Q: The target is a CASTOR ACT domain-containing protein from Sphingomonadaceae: MPGESELATLLRDLKPMLAEEEHGFVTIPIGSGWPQGLVPVATFAETEGASVIALSSILDGIGLEYEEGWAKITIGATSALSAVGLTAKIAAALAETGISANIVAAYHHDHVFVPWARRDEAMAVLENLSKVQE

The starting antibody Fv, numbered sequentially along each chain, is: VH: EVKLVESGGGLVQPGGSLKLSCAASGITFSEYSMSWVRQTPEKRLEWVAYISESGRRKYYPDTVKGRFTISRDNAKNSLYLQMSSLRSEDTAMYYCARGIDDYGATMNFDVWGAGTTVTVSS VL: DIQMTQSPSSLSASLGGKVTITCKASQDIGNWLAWYQHKPGKGPRLLIQYTSNLQPDIPSRFTGSGSGRDYSFSISNLEPEDIAIYYCLQSSKFRTFGGGTQLEIK

Here is the predicted structure of the unmutated complex.
Amino acid sequence: MPGESELATLLRDLKPMLAEEEHGFVTIPIGSGWPQGLVPVATFAETEGASVIALSSILDGIGLEYEEGWAKITIGATSALSAVGLTAKIAAALAETGISANIVAAYHHDHVFVPWARRDEAMAVLENLSKVQE
Amino acid sequence: EVKLVESGGGLVQPGGSLKLSCAASGITFSEYSMSWVRQTPEKRLEWVAYISESGRRKYYPDTVKGRFTISRDNAKNSLYLQMSSLRSEDTAMYYCARGIDDYGATMNFDVWGAGTTVTVSS
Amino acid sequence: DIQMTQSPSSLSASLGGKVTITCKASQDIGNWLAWYQHKPGKGPRLLIQYTSNLQPDIPSRFTGSGSGRDYSFSISNLEPEDIAIYYCLQSSKFRTFGGGTQLEIK
Repeated sequence: MPGESELATLLRDLKPMLAEEEHGFVTIPIGSGWPQGLVPVATFAETEGASVIALSSILDGIGLEYEEGWAKITIGATSALSAVGLTAKIAAALAETGISANIVAAYHHDHVFVPWARRDEAMAVLENLSKVQE
Repeated sequence: EVKLVESGGGLVQPGGSLKLSCAASGITFSEYSMSWVRQTPEKRLEWVAYISESGRRKYYPDTVKGRFTISRDNAKNSLYLQMSSLRSEDTAMYYCARGIDDYGATMNFDVWGAGTTVTVSS
Repeated sequence: DIQMTQSPSSLSASLGGKVTITCKASQDIGNWLAWYQHKPGKGPRLLIQYTSNLQPDIPSRFTGSGSGRDYSFSISNLEPEDIAIYYCLQSSKFRTFGGGTQLEIK
């Protein structure tokens, strides 16, 4: 409990993991129906429809038009939804280098979506963030 | 006024190659996905290529995959279709079509050119 | 690959009348179905998206309906300018047009 919910401990054990495949963002408009074969990584219900994150290989296999060029970085060592400041530190570190970030705080892990072209730089930023806590 | 003007059609022998062009005006071309659609002599419409706004994503039906290549030059407001290994069934009127800008998930075509004719005959 | 079977291939009707054209998909395509009008010398014109959503500036005498695999398109109060070939388009997976329907008015 003390070490797992404390920000310093979470940053020290950040363990960012870069997914190998490119992701895309797409919206499925209200009333359009779910495209066959669309297997989401994440969904969020919005008034305009479903916002969906999926592998680019899935989206391309269906022939969808989508917002391309996103990498997924999973934050490996977090289990506390109530941890104060983790998302803010991650977002701030990426922002200082001018890297766009879309953060999904899931039940077990945070997932950070960054531009595909800058994925290795983003990994370096997060790894450095972990080192600074030592 | 938005205009799409196709060119580069003509007569070609089976096995030959041809490059079609489409010049766009009256729009910010780089903001729109583009497609090529053809109408056969039997009056059937067939979608044959798609390219995303950035040009990074390209889709083709199996009937032309490996033989046709769509490309774009956003600085020149131009769309291209490089066709190779042409067959008699590729004979058609080829249209340049702009993807409608409403949601971006799947695309319909809201602006079309008048077409350019490709005839593949020995 | 999704196939679209459009019926009939041609039809003829009187001014002021009503016609109905159908498309059947080889698998469930939800609402990813559109209707196009094609007149000689011009590019096709989008009439309806998402099965039933009429495009701006298209008269309300054009209607679409359907779900699953079965779709219908109707034109009421037929006018001379409605002479054209009509096509359905599925976009659930890539894009497949129906075979087209030539409308003539006698």

A: Every structure and binding effect discussed here is computed rather than measured.

Q: VH Y103 and T106 graze target T27 and L64 respectively, while VL F94 rests against target G61, I62 and G63. Would VH Y103→L + VH T106→P + VL F94→M make binding worse or better?

A: Far worse, by prediction. The candidate has no reliable pose, so contacts cannot explain why. The starting design remains the incumbent.

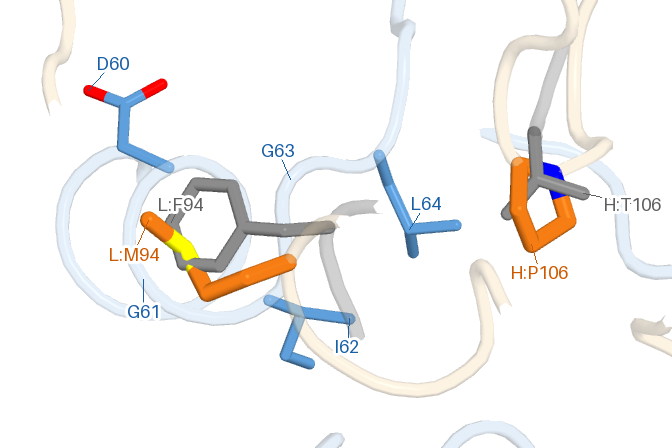
VL F94→M and VH T106→P near target D60 to L64, with old side chains gray, new ones orange and target residues blue. Here and below, any dashes link polar atoms that lie close in one sampled model; the text follows the consensus of the predictions, so the two can differ.

Q: VH E53 sits near the like-charged target E65, VH I100 has no steady contact, and VL K93 leans on target I62. Is binding up, down or flat after VH E53→K + VH I100→A + VL K93→P?

A: Predicted about flat, so the incumbent stays. VH K53 forms a salt bridge with target E67 and VL P93 still meets I62, but VH A105 loses its backbone hydrogen bond to target E65. Gains and losses may cancel.

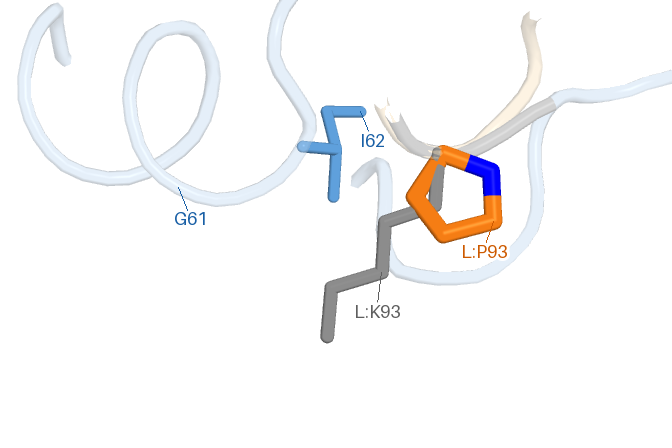
VL K93→P beside target G61 and I62.

Q: VH R56 forms salt bridges with target E22 and E68, while VH G104 brushes target E65 and VH A105 bonds to its backbone. Is VH R56→Y + VH G104→Y + VH A105→E worth synthesizing for tighter binding?

A: No, it is predicted to bind far worse. No dependable pose emerges, though removing a positive charge and adding a negative one plausibly suits this acidic surface poorly.

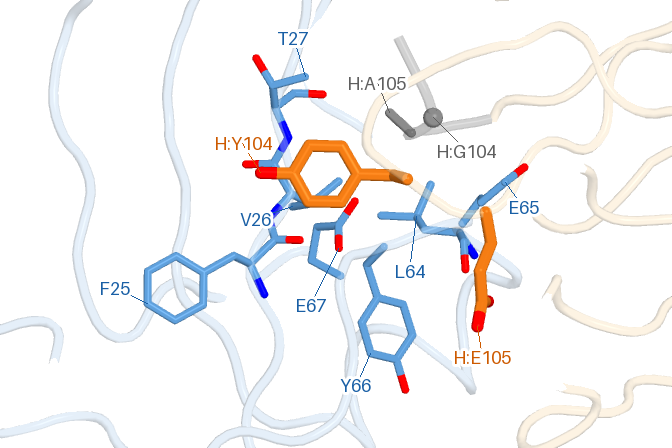
VH A105→E and G104→Y, laid onto the incumbent's pose near target T27 and E65.

Q: VL Y50 lies against target S32, with VH E53 still near target E65 and VH I100 unengaged. Would VH E53→K + VH I100→S + VL Y50→S bind worse or better?

A: Better, as modelled, and it becomes the incumbent. VH K53 pairs with target E67 and VH S100 grazes E65, while VL S50 has no steady contact and VH A105 loses its bond to E65. Relieving charge repulsion probably helps, but the flat candidate also had that lysine, so the accompanying substitutions seem to matter.

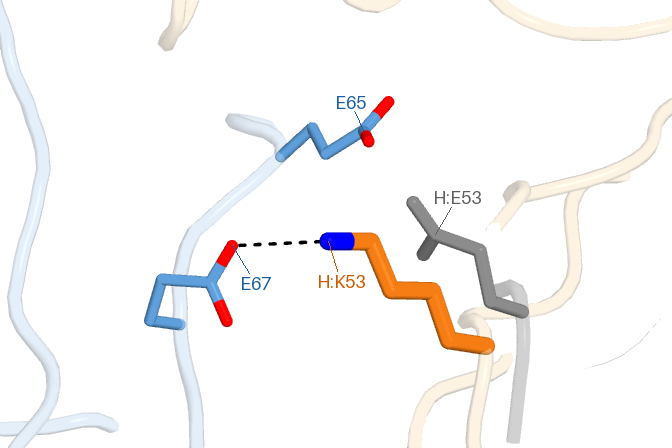
VH E53→K beside target E65 and E67.

Q: VH S52 hydrogen-bonds to target E68, VH D102 has no stable partner, and VH G104 skims target T27 and E65. Up, down or flat after VH S52→N + VH D102→Y + VH G104→T?

A: Up, by prediction, and all three carry forward. VH N52 keeps the bond, VH Y102 settles against target E67, and VH T104 brushes P29, though VH A105 loses a backbone bond to T27. Trading an acid for an aromatic ring near glutamates may help.

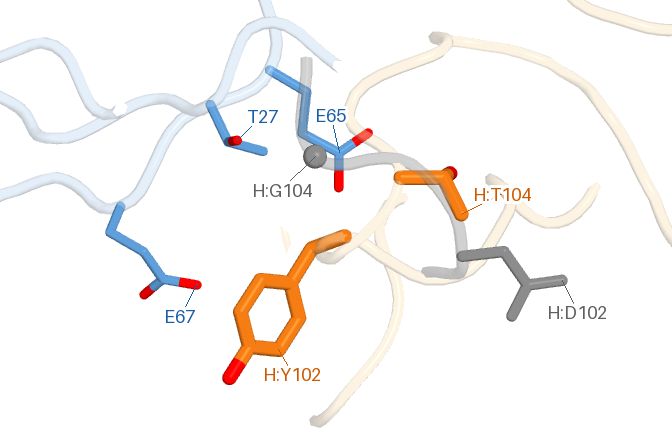
VH G104→T and D102→Y near target T27, E65 and E67.

Q: VH Y102 now meets target E67, VH T104 brushes P29, and VL F94 covers G61 to G63. Is VH Y102→Q + VH T104→S + VL F94→G worth making?

A: No, expected binding is far weaker. VH Q102 disengages, VH S104 only skims the target, and VL G94 keeps just the backbone bond to target I62. VH R57 also loses its bridge to E68. Losing both rings likely costs important packing.

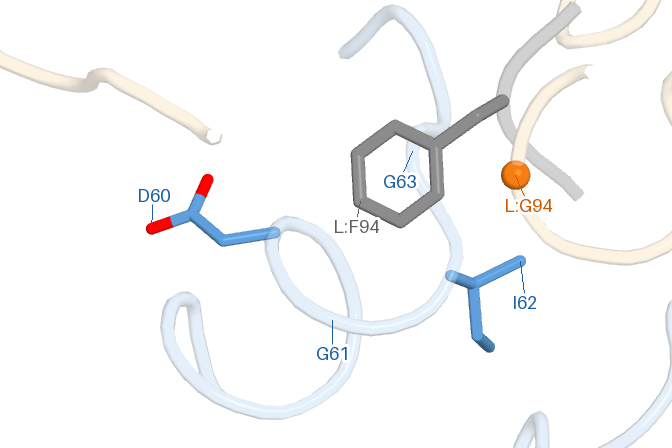
VL F94→G beside target D60 to G63.

Q: VH Y59 hydrogen-bonds to target D60 and the L64 backbone, packing against both and G63. VH Y102 meets target E67, and VH Y103 grazes T27. Would VH Y59→R + VH Y102→P + VH Y103→S bind worse or better?

A: Worse, by prediction. VH R59 gains a salt bridge to target D60 but releases L64, while VH P102 and S103 make only glancing contact. The charge pair apparently cannot repay the lost packing.

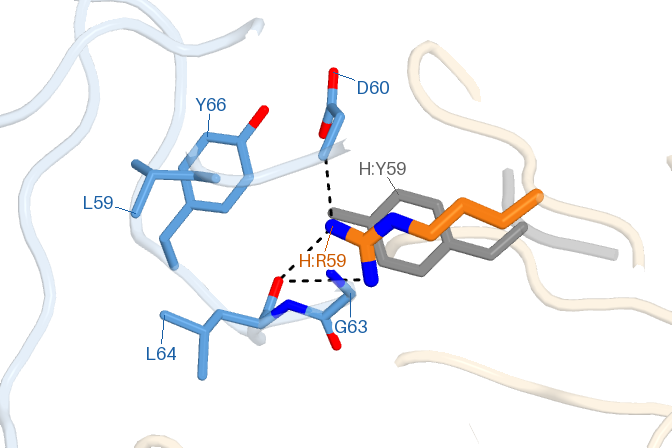
VH Y59→R near target D60, G63 and L64.

Q: VH K53 pairs with target E67, VH M107 presses on E65, and VL F94 covers G61 to G63. Up, down or flat after VH K53→R + VH M107→V + VL F94→G?

A: Sharply down, as computed. VH R53 keeps the bridge, but VH V107 loses contact and VL G94 retains only its backbone bond. The smaller residues probably cannot reach the surface.

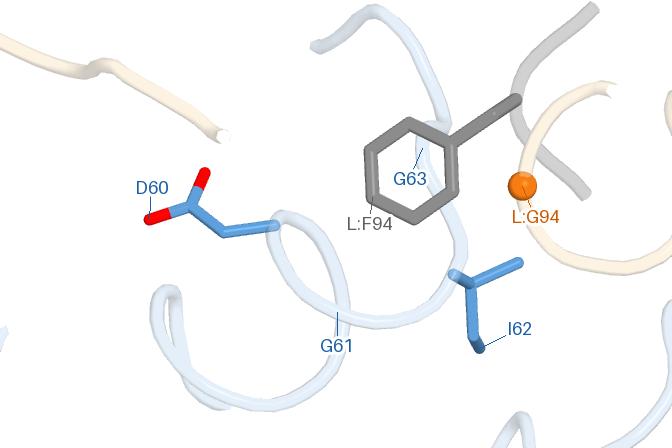
VL F94→G near target G61, I62 and G63.

Q: VH Y59 holds target D60, G63 and L64, while VL K93 and F94 both lean on target I62. Is VH Y59→L + VL K93→N + VL F94→S worth synthesizing?

A: No, predicted binding is far worse. VH L59 touches only target D60, while VL N93 and S94 bond to the target backbone at Q36 and I62 respectively. Lost packing around I62 is a likely cause.

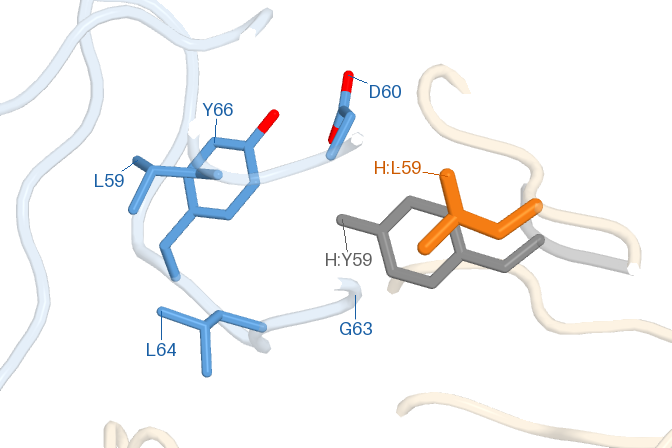
VH Y59→L near target D60, G63 and L64.

Q: VH R56 bridges target E22 and E68, and VH Y102 and M107 rest on target E67 and E65. Would VH R56→S + VH Y102→P + VH M107→V hurt or help?

A: It is predicted to hurt greatly. VH S56 offers target E68 only a hydrogen bond, VH P102 makes faint contact, and VH V107 has nothing steady. The hold on the glutamates probably loses both charge pairing and packing.

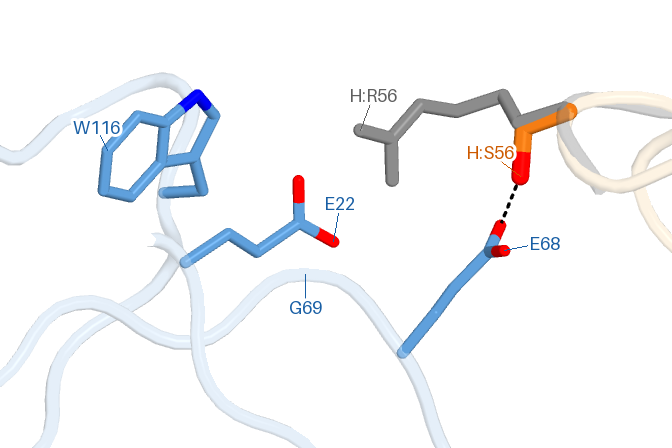
VH R56→S near target E22 and E68.

Q: VH S33 hydrogen-bonds to target E65, VH Y102 meets E67, and VL F94 covers G61 to G63. Up, down or flat after VH S33→A + VH Y102→H + VL F94→Y?

A: Down, as modelled. VL Y94 bonds to the target D60 backbone but leaves G61, while VH A33 and H102 merely brush their partners. Those losses may outweigh the new bond.

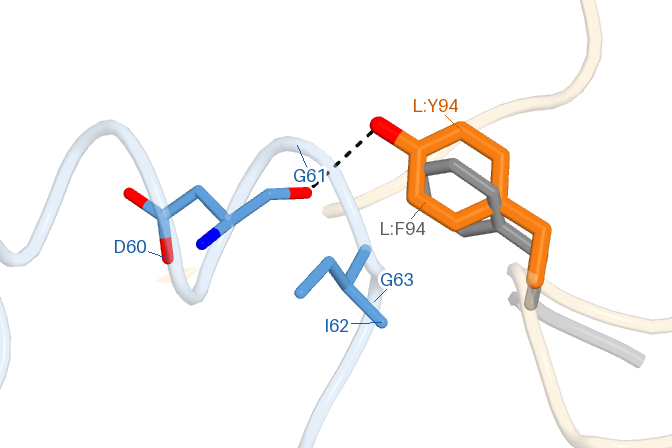
VL F94→Y beside target D60 to G63.

Q: VH N52 bonds to target E68, VL G30 shares a backbone bond with target G33, and VL F94 covers G61 to G63. Is VH N52→S + VL G30→S + VL F94→G worth making?

A: No, it is expected to bind far worse. Both serines preserve those bonds, but VL G94 hardly reaches the target and VH R56 loses its bridge to E68. Added contacts around target S32 apparently cannot replace the missing ring.

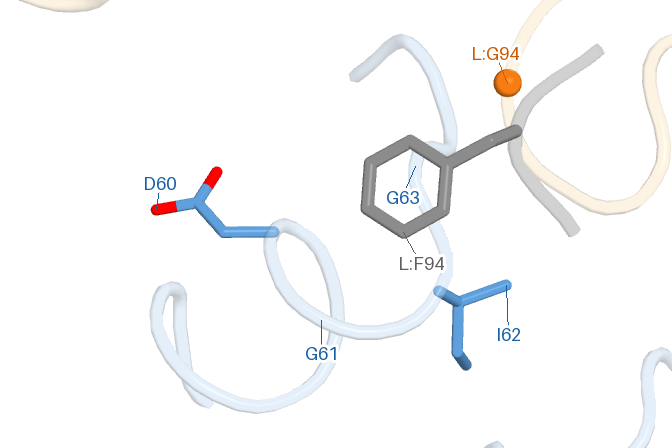
VL F94→G alongside target D60 to G63.

Q: In this incumbent, VH Y103 and T106 graze target T27 and P29, and VL F94 covers G61 to G63. Would VH Y103→L + VH T106→P + VL F94→M bind worse or better here?

A: Better, by prediction, making it the incumbent. VH L103 and P106 still only graze, and VL M94 holds target I62 and G63. VH Y102 gains packing on target T27 and E65, plus a hydrogen bond to the T27 backbone. These same substitutions fare badly in the starting design, so their benefit may depend on repositioning a tyrosine that it lacks.

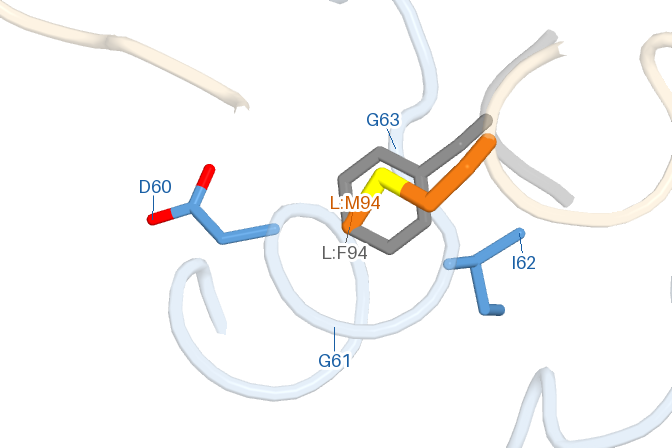
VL F94→M beside target D60 to G63.

Q: VH S33 now skims target E65, VH Y59 bonds to D60 and L64, and VL R95 bonds to the target G63 backbone and bridges E65. Up, down or flat after VH S33→N + VH Y59→M + VL R95→Y?

A: Far down, as computed. VH N33 and VL Y95 hydrogen-bond to target E65, but the salt bridge disappears and VH M59 only rests on G63. The new neutral bonds seem a poor exchange.

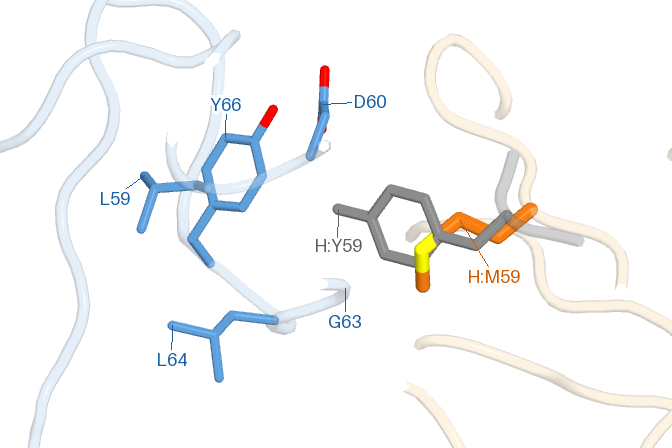
VH Y59→M near target D60, G63 and L64.

Q: VH Y59 bonds to target D60 and L64, VL D28 brushes target Q36, and VL S50 skims G31 and S32. Is VH Y59→Q + VL D28→F + VL S50→Q worth synthesizing?

A: No, predicted binding is worse. VH Q59 reproduces the tyrosine's contacts, VL F28 remains peripheral, and VL Q50 bonds to target S32. Apart from VH R57 losing its bridge to E68, the contacts explain little.

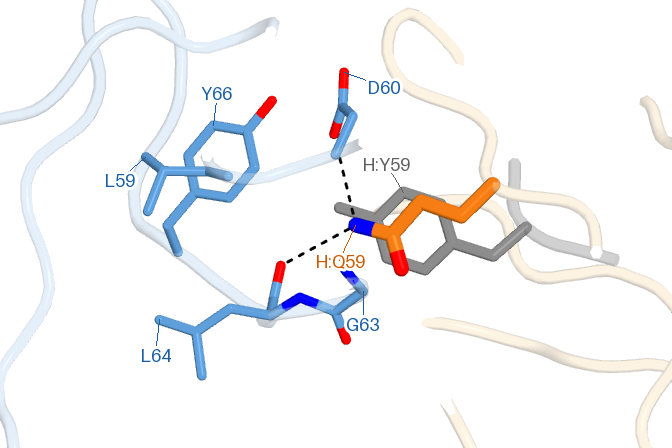
VH Y59→Q near target D60, G63 and L64.

Q: VH Y50 presses on target E65, VH R57 bridges E22, D60 and E68 and bonds to Y66, and VL G30 bonds to target G33. Would VH Y50→R + VH R57→K + VL G30→T bind worse or better?

A: Worse, as modelled. VH R50 adds a bond to the target G63 backbone and VL T30 adds packing on G33 and W34, but VH K57 holds only D60. Lysine probably cannot span as many partners as arginine's broad tip.

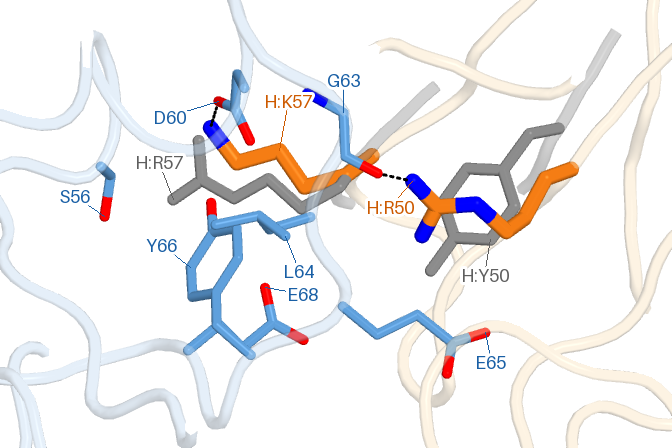
VH R57→K and Y50→R near target D60, E65, Y66 and E68.

Q: Which design comes out best overall?

A: The one carrying VH S52→N + E53→K + I100→S + D102→Y + Y103→L + G104→T + T106→P and VL Y50→S + F94→M. It has a confidently modelled interface and is predicted to bind far better than the start: VH: EVKLVESGGGLVQPGGSLKLSCAASGITFSEYSMSWVRQTPEKRLEWVAYINKSGRRKYYPDTVKGRFTISRDNAKNSLYLQMSSLRSEDTAMYYCARGSDYLTAPMNFDVWGAGTTVTVSS VL: DIQMTQSPSSLSASLGGKVTITCKASQDIGNWLAWYQHKPGKGPRLLIQSTSNLQPDIPSRFTGSGSGRDYSFSISNLEPEDIAIYYCLQSSKMRTFGGGTQLEIK

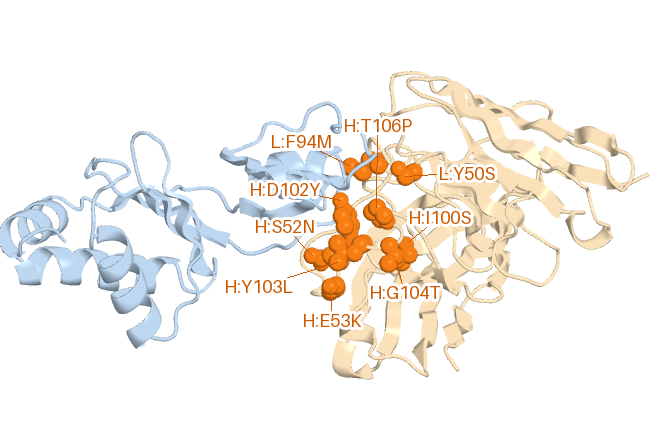
The final complex, with target pale blue, binder pale orange and side chains differing from the start as orange spheres.

Q: What does this target want from a binder?

A: The predictions favor positive charge facing its acids: arginines at VH 56 and 57 for target E22, D60 and E68, and at VL 95 for target E65. They favor tyrosines that both pack and hydrogen-bond, at VH 59 against target D60 to L64 and at VH 102 against T27. They also favor substantial hydrophobic side chains, with methionine at VH 107 and methionine or phenylalanine at VL 94, depending on the surrounding design.

They disfavor glycine or serine at VL 94, shortening VH M107, replacing VH Y59 and giving up those arginines. Every candidate changes several residues together, so each of these preferences is an inference.